Client: A tryptophan sits in a loop at this site on a transporter from unclassified Mesorhizobium. How does my 66-residue minibinder meet it?

The target sequence is: MSSKAPIRIAVLVNSASGADRTEFDRFIAVYYALLDAGAEVLVASASGGHPWPKRLKPSGEEPDELAARFQSDWHARDDLANTLQFGQLFVEDFQGGFCVGEPGAIWRGTDLDSVEALIARFLQAGKPIAVVPSLFDITPTGAADGLLILSDGKWPPIATVRALLAAATQFDNRRIEP

The starting binder is: SKNYEIEEDVLIDDDWFQFIYDILLEIVEEFNPPPSDGMAVILRRNGKIYTFEFKDGKLRPEIEEA

Computed backbone of the complex, before any changes:
Amino acid sequence: MSSKAPIRIAVLVNSASGADRTEFDRFIAVYYALLDAGAEVLVASASGGHPWPKRLKPSGEEPDELAARFQSDWHARDDLANTLQFGQLFVEDFQGGFCVGEPGAIWRGTDLDSVEALIARFLQAGKPIAVVPSLFDITPTGAADGLLILSDGKWPPIATVRALLAAATQFDNRRIEP
Amino acid sequence: SKNYEIEEDVLIDDDWFQFIYDILLEIVEEFNPPPSDGMAVILRRNGKIYTFEFKDGKLRPEIEEA
């Protein structure tokens, strides 16, 4: 039995436009895949608070299995309603990050609150970052040494989550001193 | 407690490459047949760029000098 602390992952909600059903569906798939694998999750966004302040889905539509789980899960809803801002994260608190939402749409900004700057800080700290979706030649600021895991979104998010967690665990094991 | 619990003094490049490759191979096995595209891993270390791409049910590693 391992006595190691749980792997903690920052989920970066990177919405380039208003609420989109596809972005929300991707977030809950990643969020629950991480939790179901035993990771601790903290959710962040550019604005902080709720990244999608409007309704996430039309009332009266039958939600799919994950959406139904989310609707009945007050902890998850609280996590999404109270996100930290990207600029408030301390990379030292995490073993990796998972960006949900294409960074290219947000990389127009250059401030410290940008998801691009946060991704660069994770990579510079030697911590893996996953991005879904990543459709083209995404070049994070400070293309430094590091592990970048990209998915165009066609694979189930669990595959990318497994790769991220394996890498994050390996990094954490190598940093532990007795 | 004592020194670093590092199982071996392995070159980091070799360690990460092999470890990532093995994990990605496990993922391919889980999704048989896997989707034909959709995921890539880029590892940049010590002047090299390792790209691991899922394509046609196979994991295809590629190594370039940065």

Consultant: That tryptophan is target W155, and binder F31, P35 and F54 gather around it. The binder's first helix lies against a target helix, with W16, F19, I23 and I27 along the stretch from target A159 to F171, and binder E30 forming a salt bridge with target R162. The binder's first strand pairs with the target backbone at G146, L148 and L150. All the structures and binding effects discussed here, however believable, are computed and not measured.

Client: What does the mutation E5Q do to the binder?

Consultant: Predicted binding is essentially unchanged. Neither glutamate nor glutamine at this loop position keeps a contact with the target. A salt bridge from binder D15 to target R174 disappears at no evident cost. The starting design remains the parent, meaning the best design so far, on which each variant is built.

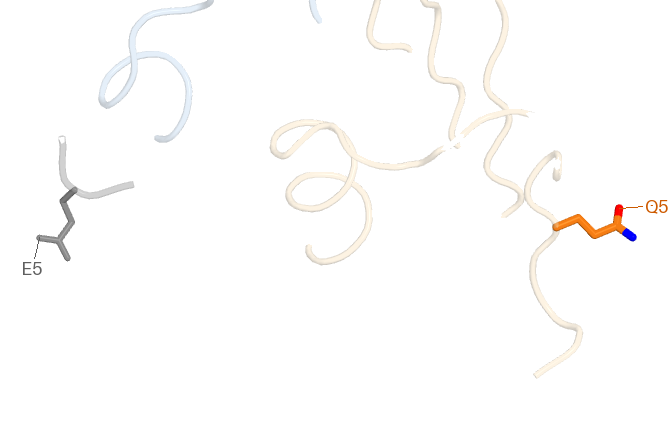
E5Q, with the old binder overlaid on the new pose, the old side chain gray and the new one orange; target residues, otherwise blue, are too distant to appear. In every panel, a dashed line is a polar contact in that particular model; the text follows the consensus of the predictions, so the two can differ.

Client: And D37R, in the loop before the first strand?

Consultant: Computed binding goes up. D37 makes a backbone hydrogen bond to target W155, whereas R37 rests against target F136. Binder A40 also reaches F136, G38 adds a hydrogen bond to target D152, and P33 replaces P35 against W155. A longer side chain without a negative charge plausibly suits a patch that is both aromatic and acidic. D37R is carried forward.

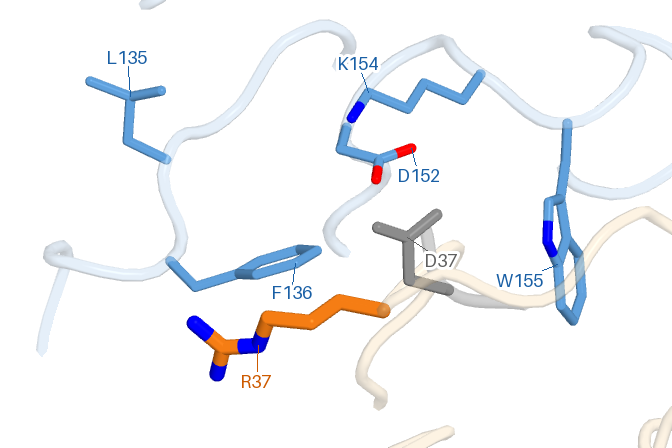
D37R with target F136, D152, K154 and W155.

Client: What happens with R44T and F54K together?

Consultant: Predicted binding is greatly reduced, and the variant is dropped. It has no reliable placement on the target, so its contacts cannot be described. In the parent, strand residue R44 hydrogen-bonds to the backbone of target A143 and G146, while F54, on the second strand, lies against W155. Putting a charge in that aromatic contact may be costly, but either mutation could contribute.

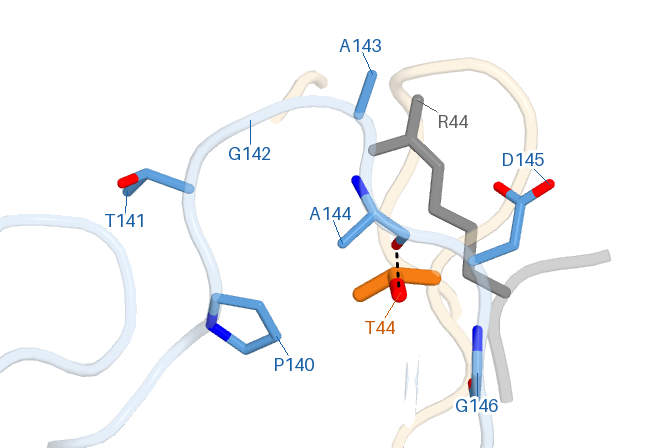
R44T beside the target segment from P140 to G146.

Client: How about E30Y with R45P?

Consultant: This pair is predicted to bind far more weakly, so the parent stays. Y30 trades the salt bridge to target R162 for packing against R162, A163 and A166. P45 removes a positive charge near target R174 but only grazes A144 and D145. The binder shifts, and its W16 leaves target L147 and Q170. The lost bridge may matter, as may proline, which lacks the backbone NH that strands use for pairing.

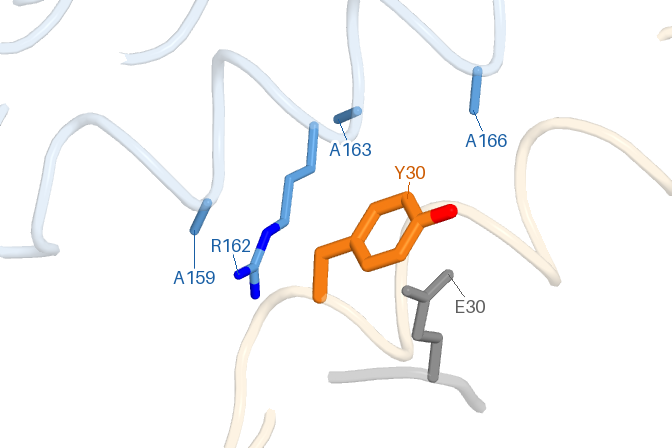
E30Y near target A159, R162, A163 and A166, with the old binder overlaid on the new pose.

Client: What about I27A plus S36T?

Consultant: Computed binding goes down, and neither is kept. On the helix, I27 spans target A159, R162 and A163, while alanine reaches only A163. In the loop, S36 hydrogen-bonds to target W155, while T36 has no lasting contact. Thinner packing between the helices and the missing bond are both reasonable explanations.

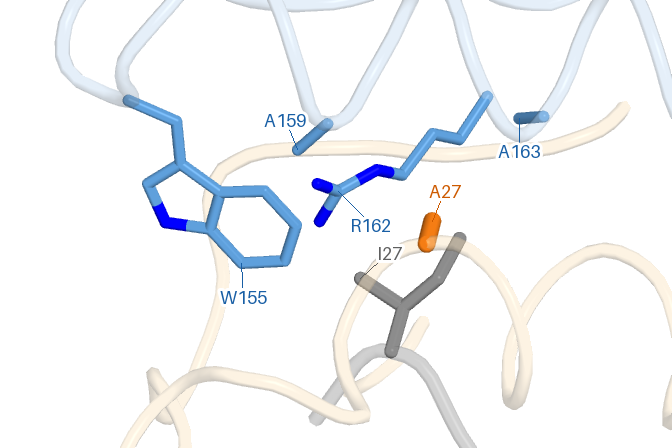
I27A facing target W155, A159, R162 and A163.

Client: How does F54W fare alone?

Consultant: It underperforms the parent in silico and is set aside. Either ring contacts target W155, but with tryptophan, binder M39 loses touch with target T160. I infer that the larger ring disturbs nearby packing, so being aromatic is not sufficient here.

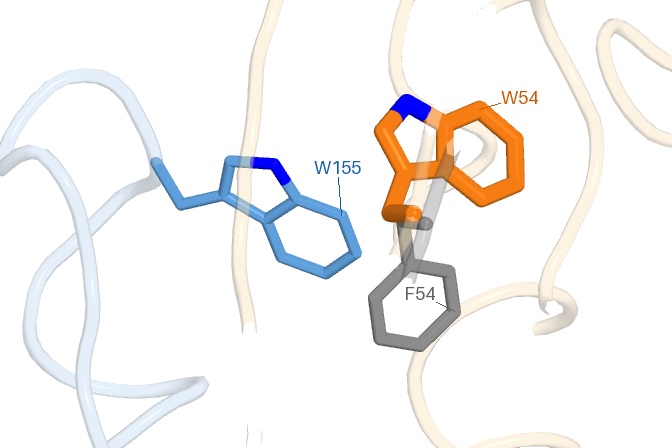
F54W next to target W155.

Client: And Y4V, near the binder's N terminus?

Consultant: Predicted binding is reduced, so Y4 stays. This loop tyrosine both lies against target W155 and hydrogen-bonds to it. Valine, short and without a hydroxyl, does neither. Other loop contacts with W155 rearrange, apparently without compensating, and binder G38 loses a hydrogen bond to target D152.

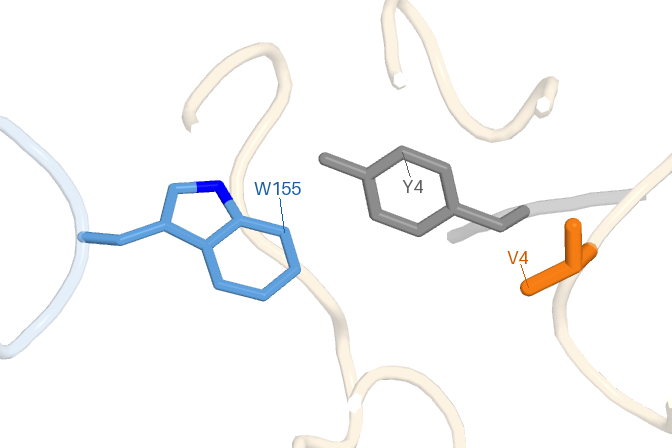
Y4V with target W155.

Client: What comes of combining W16L and G38T?

Consultant: The variant is predicted to bind more tightly and becomes the parent. On the helix, L16 retains target Q170 and F171 but gives up L147. In the loop, T38 preserves glycine's backbone bonds to target D152, and adds packing against F136, a side-chain hydrogen bond to D152 and a backbone bond to W155. Threonine's methyl and hydroxyl seem suited to that mixed surface, though the gain cannot be assigned to one mutation.

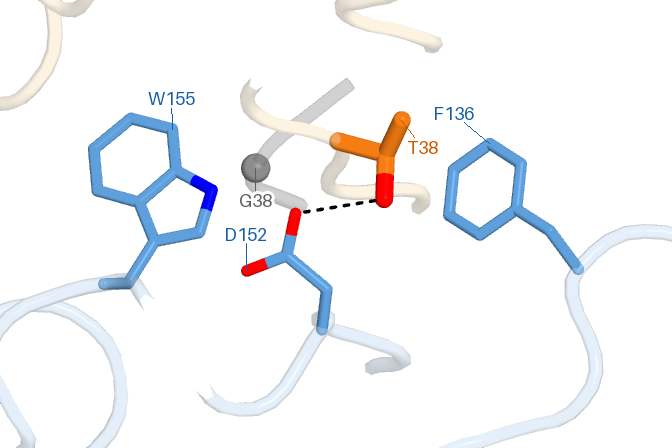
G38T among target F136, D152 and W155.

Client: Does F31Y make a difference?

Consultant: Computed binding holds about level, and F31 is retained. At the end of the binder helix, both rings cover target P156, I158 and A159, suggesting that the hydroxyl adds little. A new salt bridge from binder E26 to target R162 brings no clear benefit.

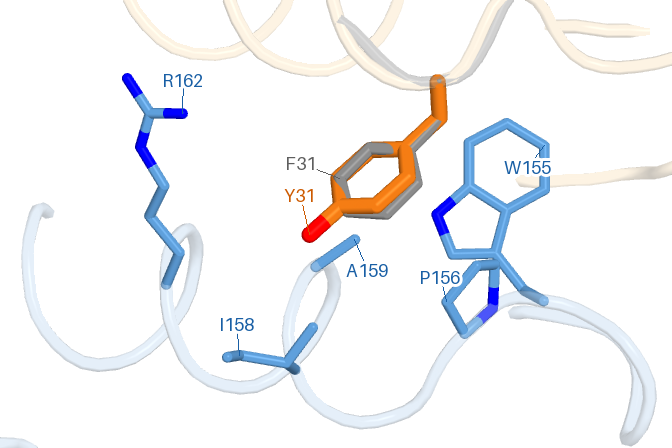
F31Y with target W155, P156, I158, A159 and R162.

Client: Suppose F19E is paired with T38G?

Consultant: That variant is predicted to bind more weakly and is not adopted. F19 lies against target A166 and Q170, whereas glutamate only brushes Q170 and R174. Glycine at 38 keeps the backbone bonds to target D152 but forfeits the F136 packing, the side-chain bond to D152 and the bond to W155. Both sites lose contact, so either could be responsible.

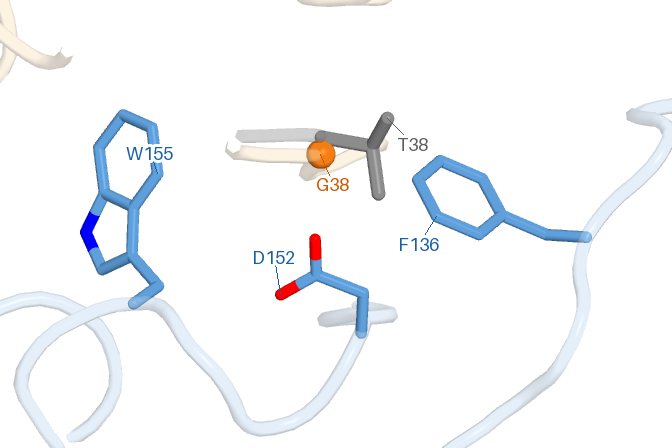
T38G beside target F136, D152 and W155.

Client: What is the result of L16W with P33W?

Consultant: Computed binding goes down sharply, leaving the parent in place. W16 touches target L147 and F171 instead of Q170 and F171. W33 keeps proline's contact with target W155 and adds P156. Binder M39 and I42 lose their packing against target S151 and L150, but the contacts hardly explain so large a fall. Since earlier parents carry W16, I suspect the loop depends on proline's rigidity or small size, though this pair cannot establish that.

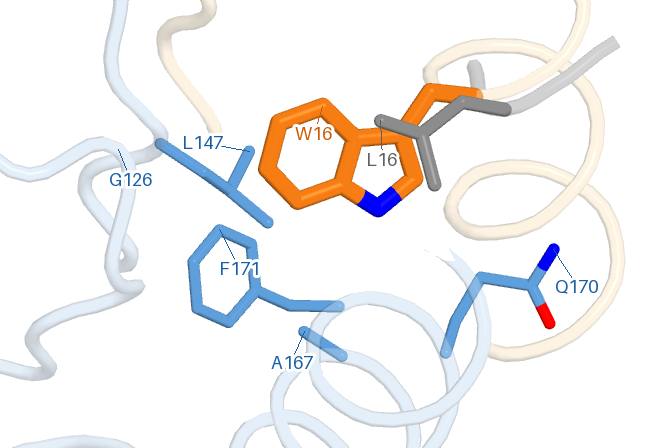
L16W near target L147, A167, Q170 and F171.

Client: And R44I by itself?

Consultant: Predicted binding is about the same, so R44 stays. In this parent, arginine rests on target A144, while isoleucine only skims A144, D145 and G146. Arginine seems dispensable here, which points toward F54K in the earlier R44T and F54K pair, although both the substitution and the parent differ.

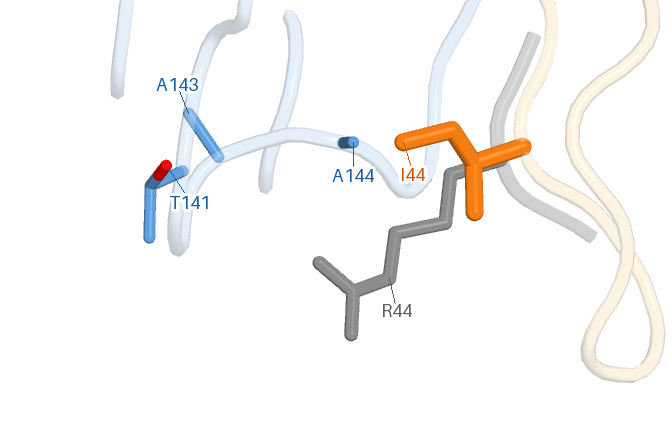
R44I with target T141, A143 and A144.

Client: What does I42W do on the same strand?

Consultant: It performs much like the parent in silico and is not kept. Side-chain packing moves from target P140, L148 and L150 to P140 and A143, while the backbone hydrogen bond to L148 persists. Strand pairing may count for more here than the exact hydrophobic shape.

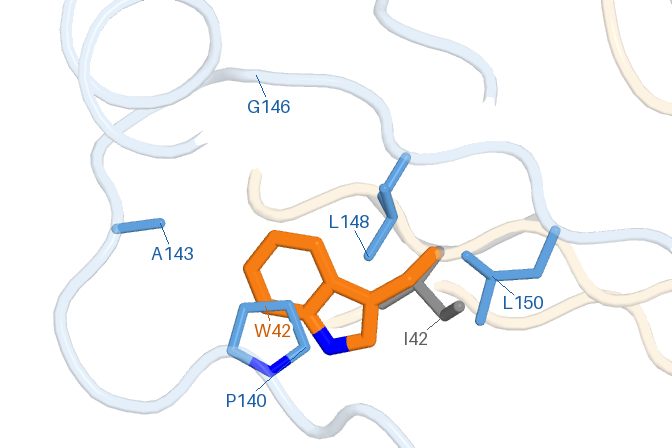
I42W among target P140, A143, L148 and L150.

Client: How do F19K and V41M compare with the parent?

Consultant: Predicted binding is improved, and both are carried forward. K19 keeps target Q170 but releases A166, and M41 contacts target L147 and I149 as valine does. Binder I23 gains target A163 and A167, although some contacts lapse, including the side-chain bond from T38 to target D152. Flexible methionine may fit the hydrophobic strand better, and lysine may suit an exposed edge, but their effects are not separated.

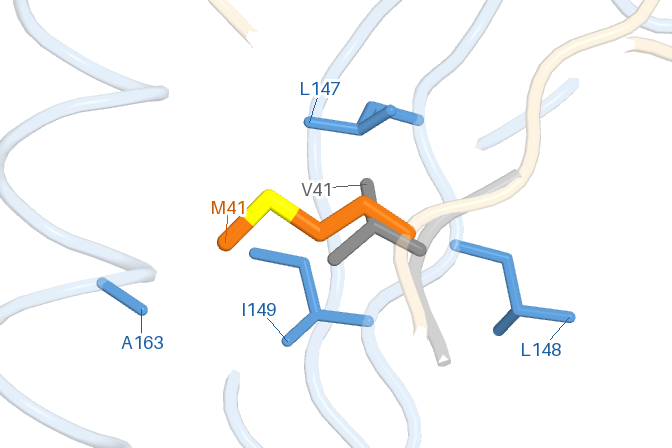
V41M against target L147, L148, I149 and A163.

Client: What about F17A, in the helix?

Consultant: It outperforms the parent in silico and takes its place. Neither residue holds a contact with the target, and the only addition is binder I20 against target A167. The contacts leave this gain largely unexplained; removing the ring might let the helix settle differently.

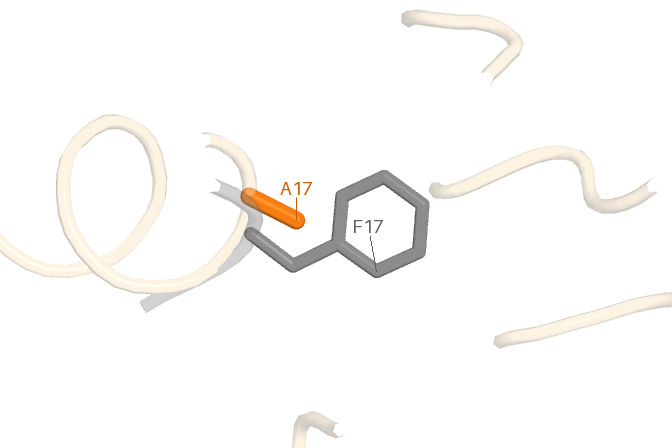
F17A, with no target residue near enough to be drawn.

Client: And I23V?

Consultant: Computed binding is effectively unchanged, so I23 remains. Valine keeps target A163 and A166 but no longer reaches A167. Binder I20 and I27 pick up target Q170 and A163, respectively, which may offset the shorter side chain.

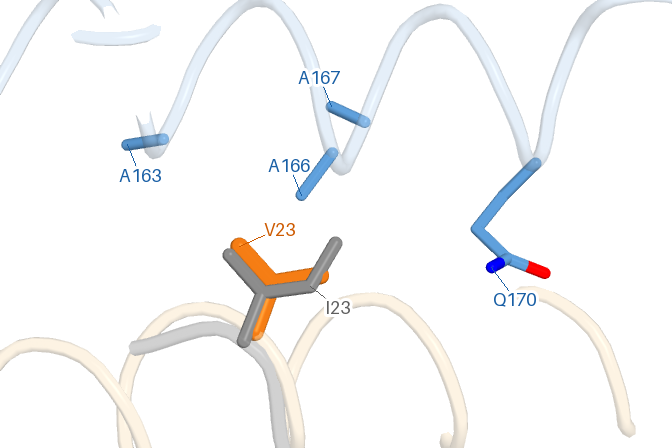
I23V facing target A163, A166, A167 and Q170.

Client: What follows from T38H with A40Y?

Consultant: The variant is predicted to bind about as tightly as the parent, which stays. Histidine reproduces threonine's packing against target F136 and D152, along with its backbone bonds. Y40 keeps F136 and the backbone bond to target L150, and adds packing against L150, while binder M41 loses target L147. Both positions appear to have room for rings, with no net advantage.

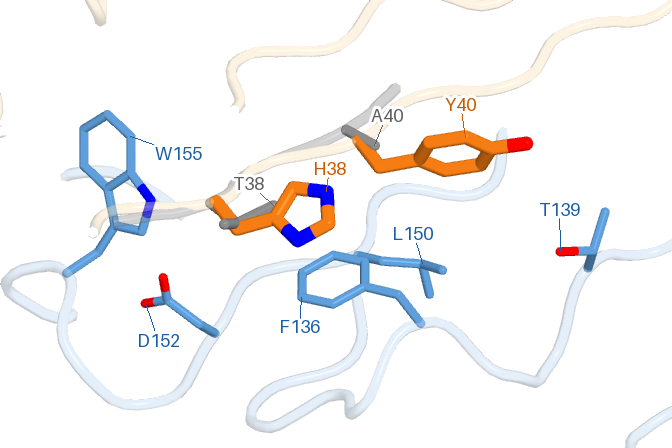
T38H and A40Y with target F136, L150, D152 and W155.

Client: And A40I together with I42F?

Consultant: Predicted binding shows no real change, and neither is adopted. I40 makes the same contacts as alanine. F42 adds packing against target P140, L148 and L150 while preserving the backbone pairing. However, binder M41 loses target L147 and T38 loses its packing against target D152, so the extra bulk may simply exchange one contact for another.

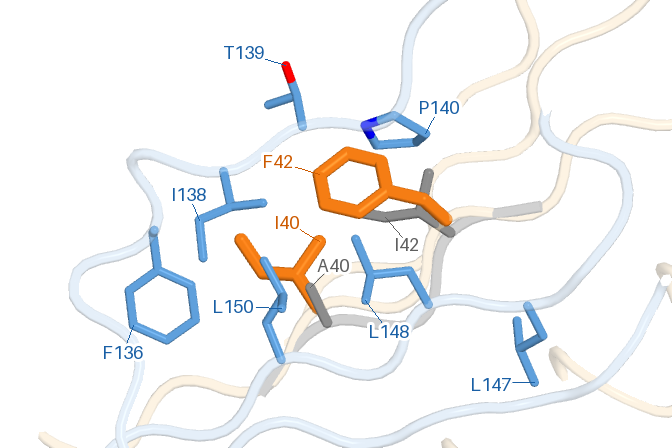
I42F and A40I near target F136, P140, L148 and L150.

Client: Which design comes out best overall?

Consultant: The one carrying W16L, F17A, F19K, D37R, G38T and V41M. It is predicted to bind far more tightly than the start, and its interface is modelled with confidence.

Its sequence is: SKNYEIEEDVLIDDDLAQKIYDILLEIVEEFNPPPSRTMAMILRRNGKIYTFEFKDGKLRPEIEEA

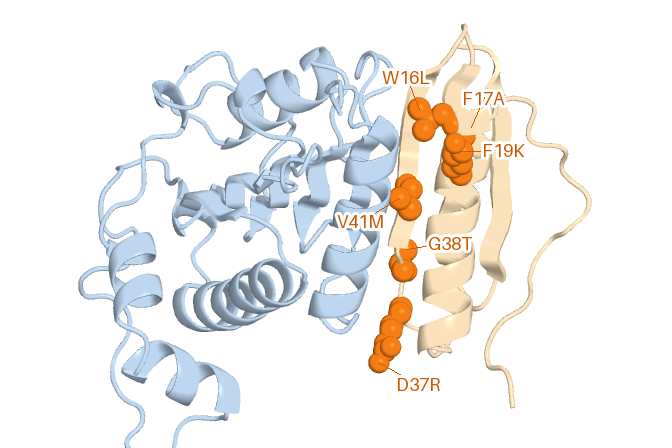
The whole final complex, with the target pale blue, the binder pale orange and the side chains that differ from the start as orange spheres.

Client: So what does this target want from a binder?

Consultant: The predictions favor a close fit around target W155, supplied by binder F31, P33, M39 and F54. Tyrosine serves equally at 31 and is preferred to valine at 4. In the adjoining loop, they favor arginine over aspartate at 37, which in the final model lies against target K154 and W155. Position 38 appears suited to threonine or histidine, reaching target F136 while its backbone bonds to D152.

Along the strand, they favor backbone pairing from binder 40 and 42 to target L150 and L148, with hydrophobic M41 and L43 covering L147. Larger side chains at 40 and 42 are tolerated without benefit. On the helix, they favor aliphatic residues at 20, 23 and 27 toward the target's alanine-rich face, L16 against target F171, and E30 opposite target R162. Lysine is acceptable at 19, and alanine is preferred to phenylalanine at 17.

The clearest mutations to avoid are F54W and Y4V, each of which reduces predicted binding alone. F54K, P33W, R45P, E30Y, I27A, F19E and T38G also deserve caution, though the evidence against each comes only from paired mutations.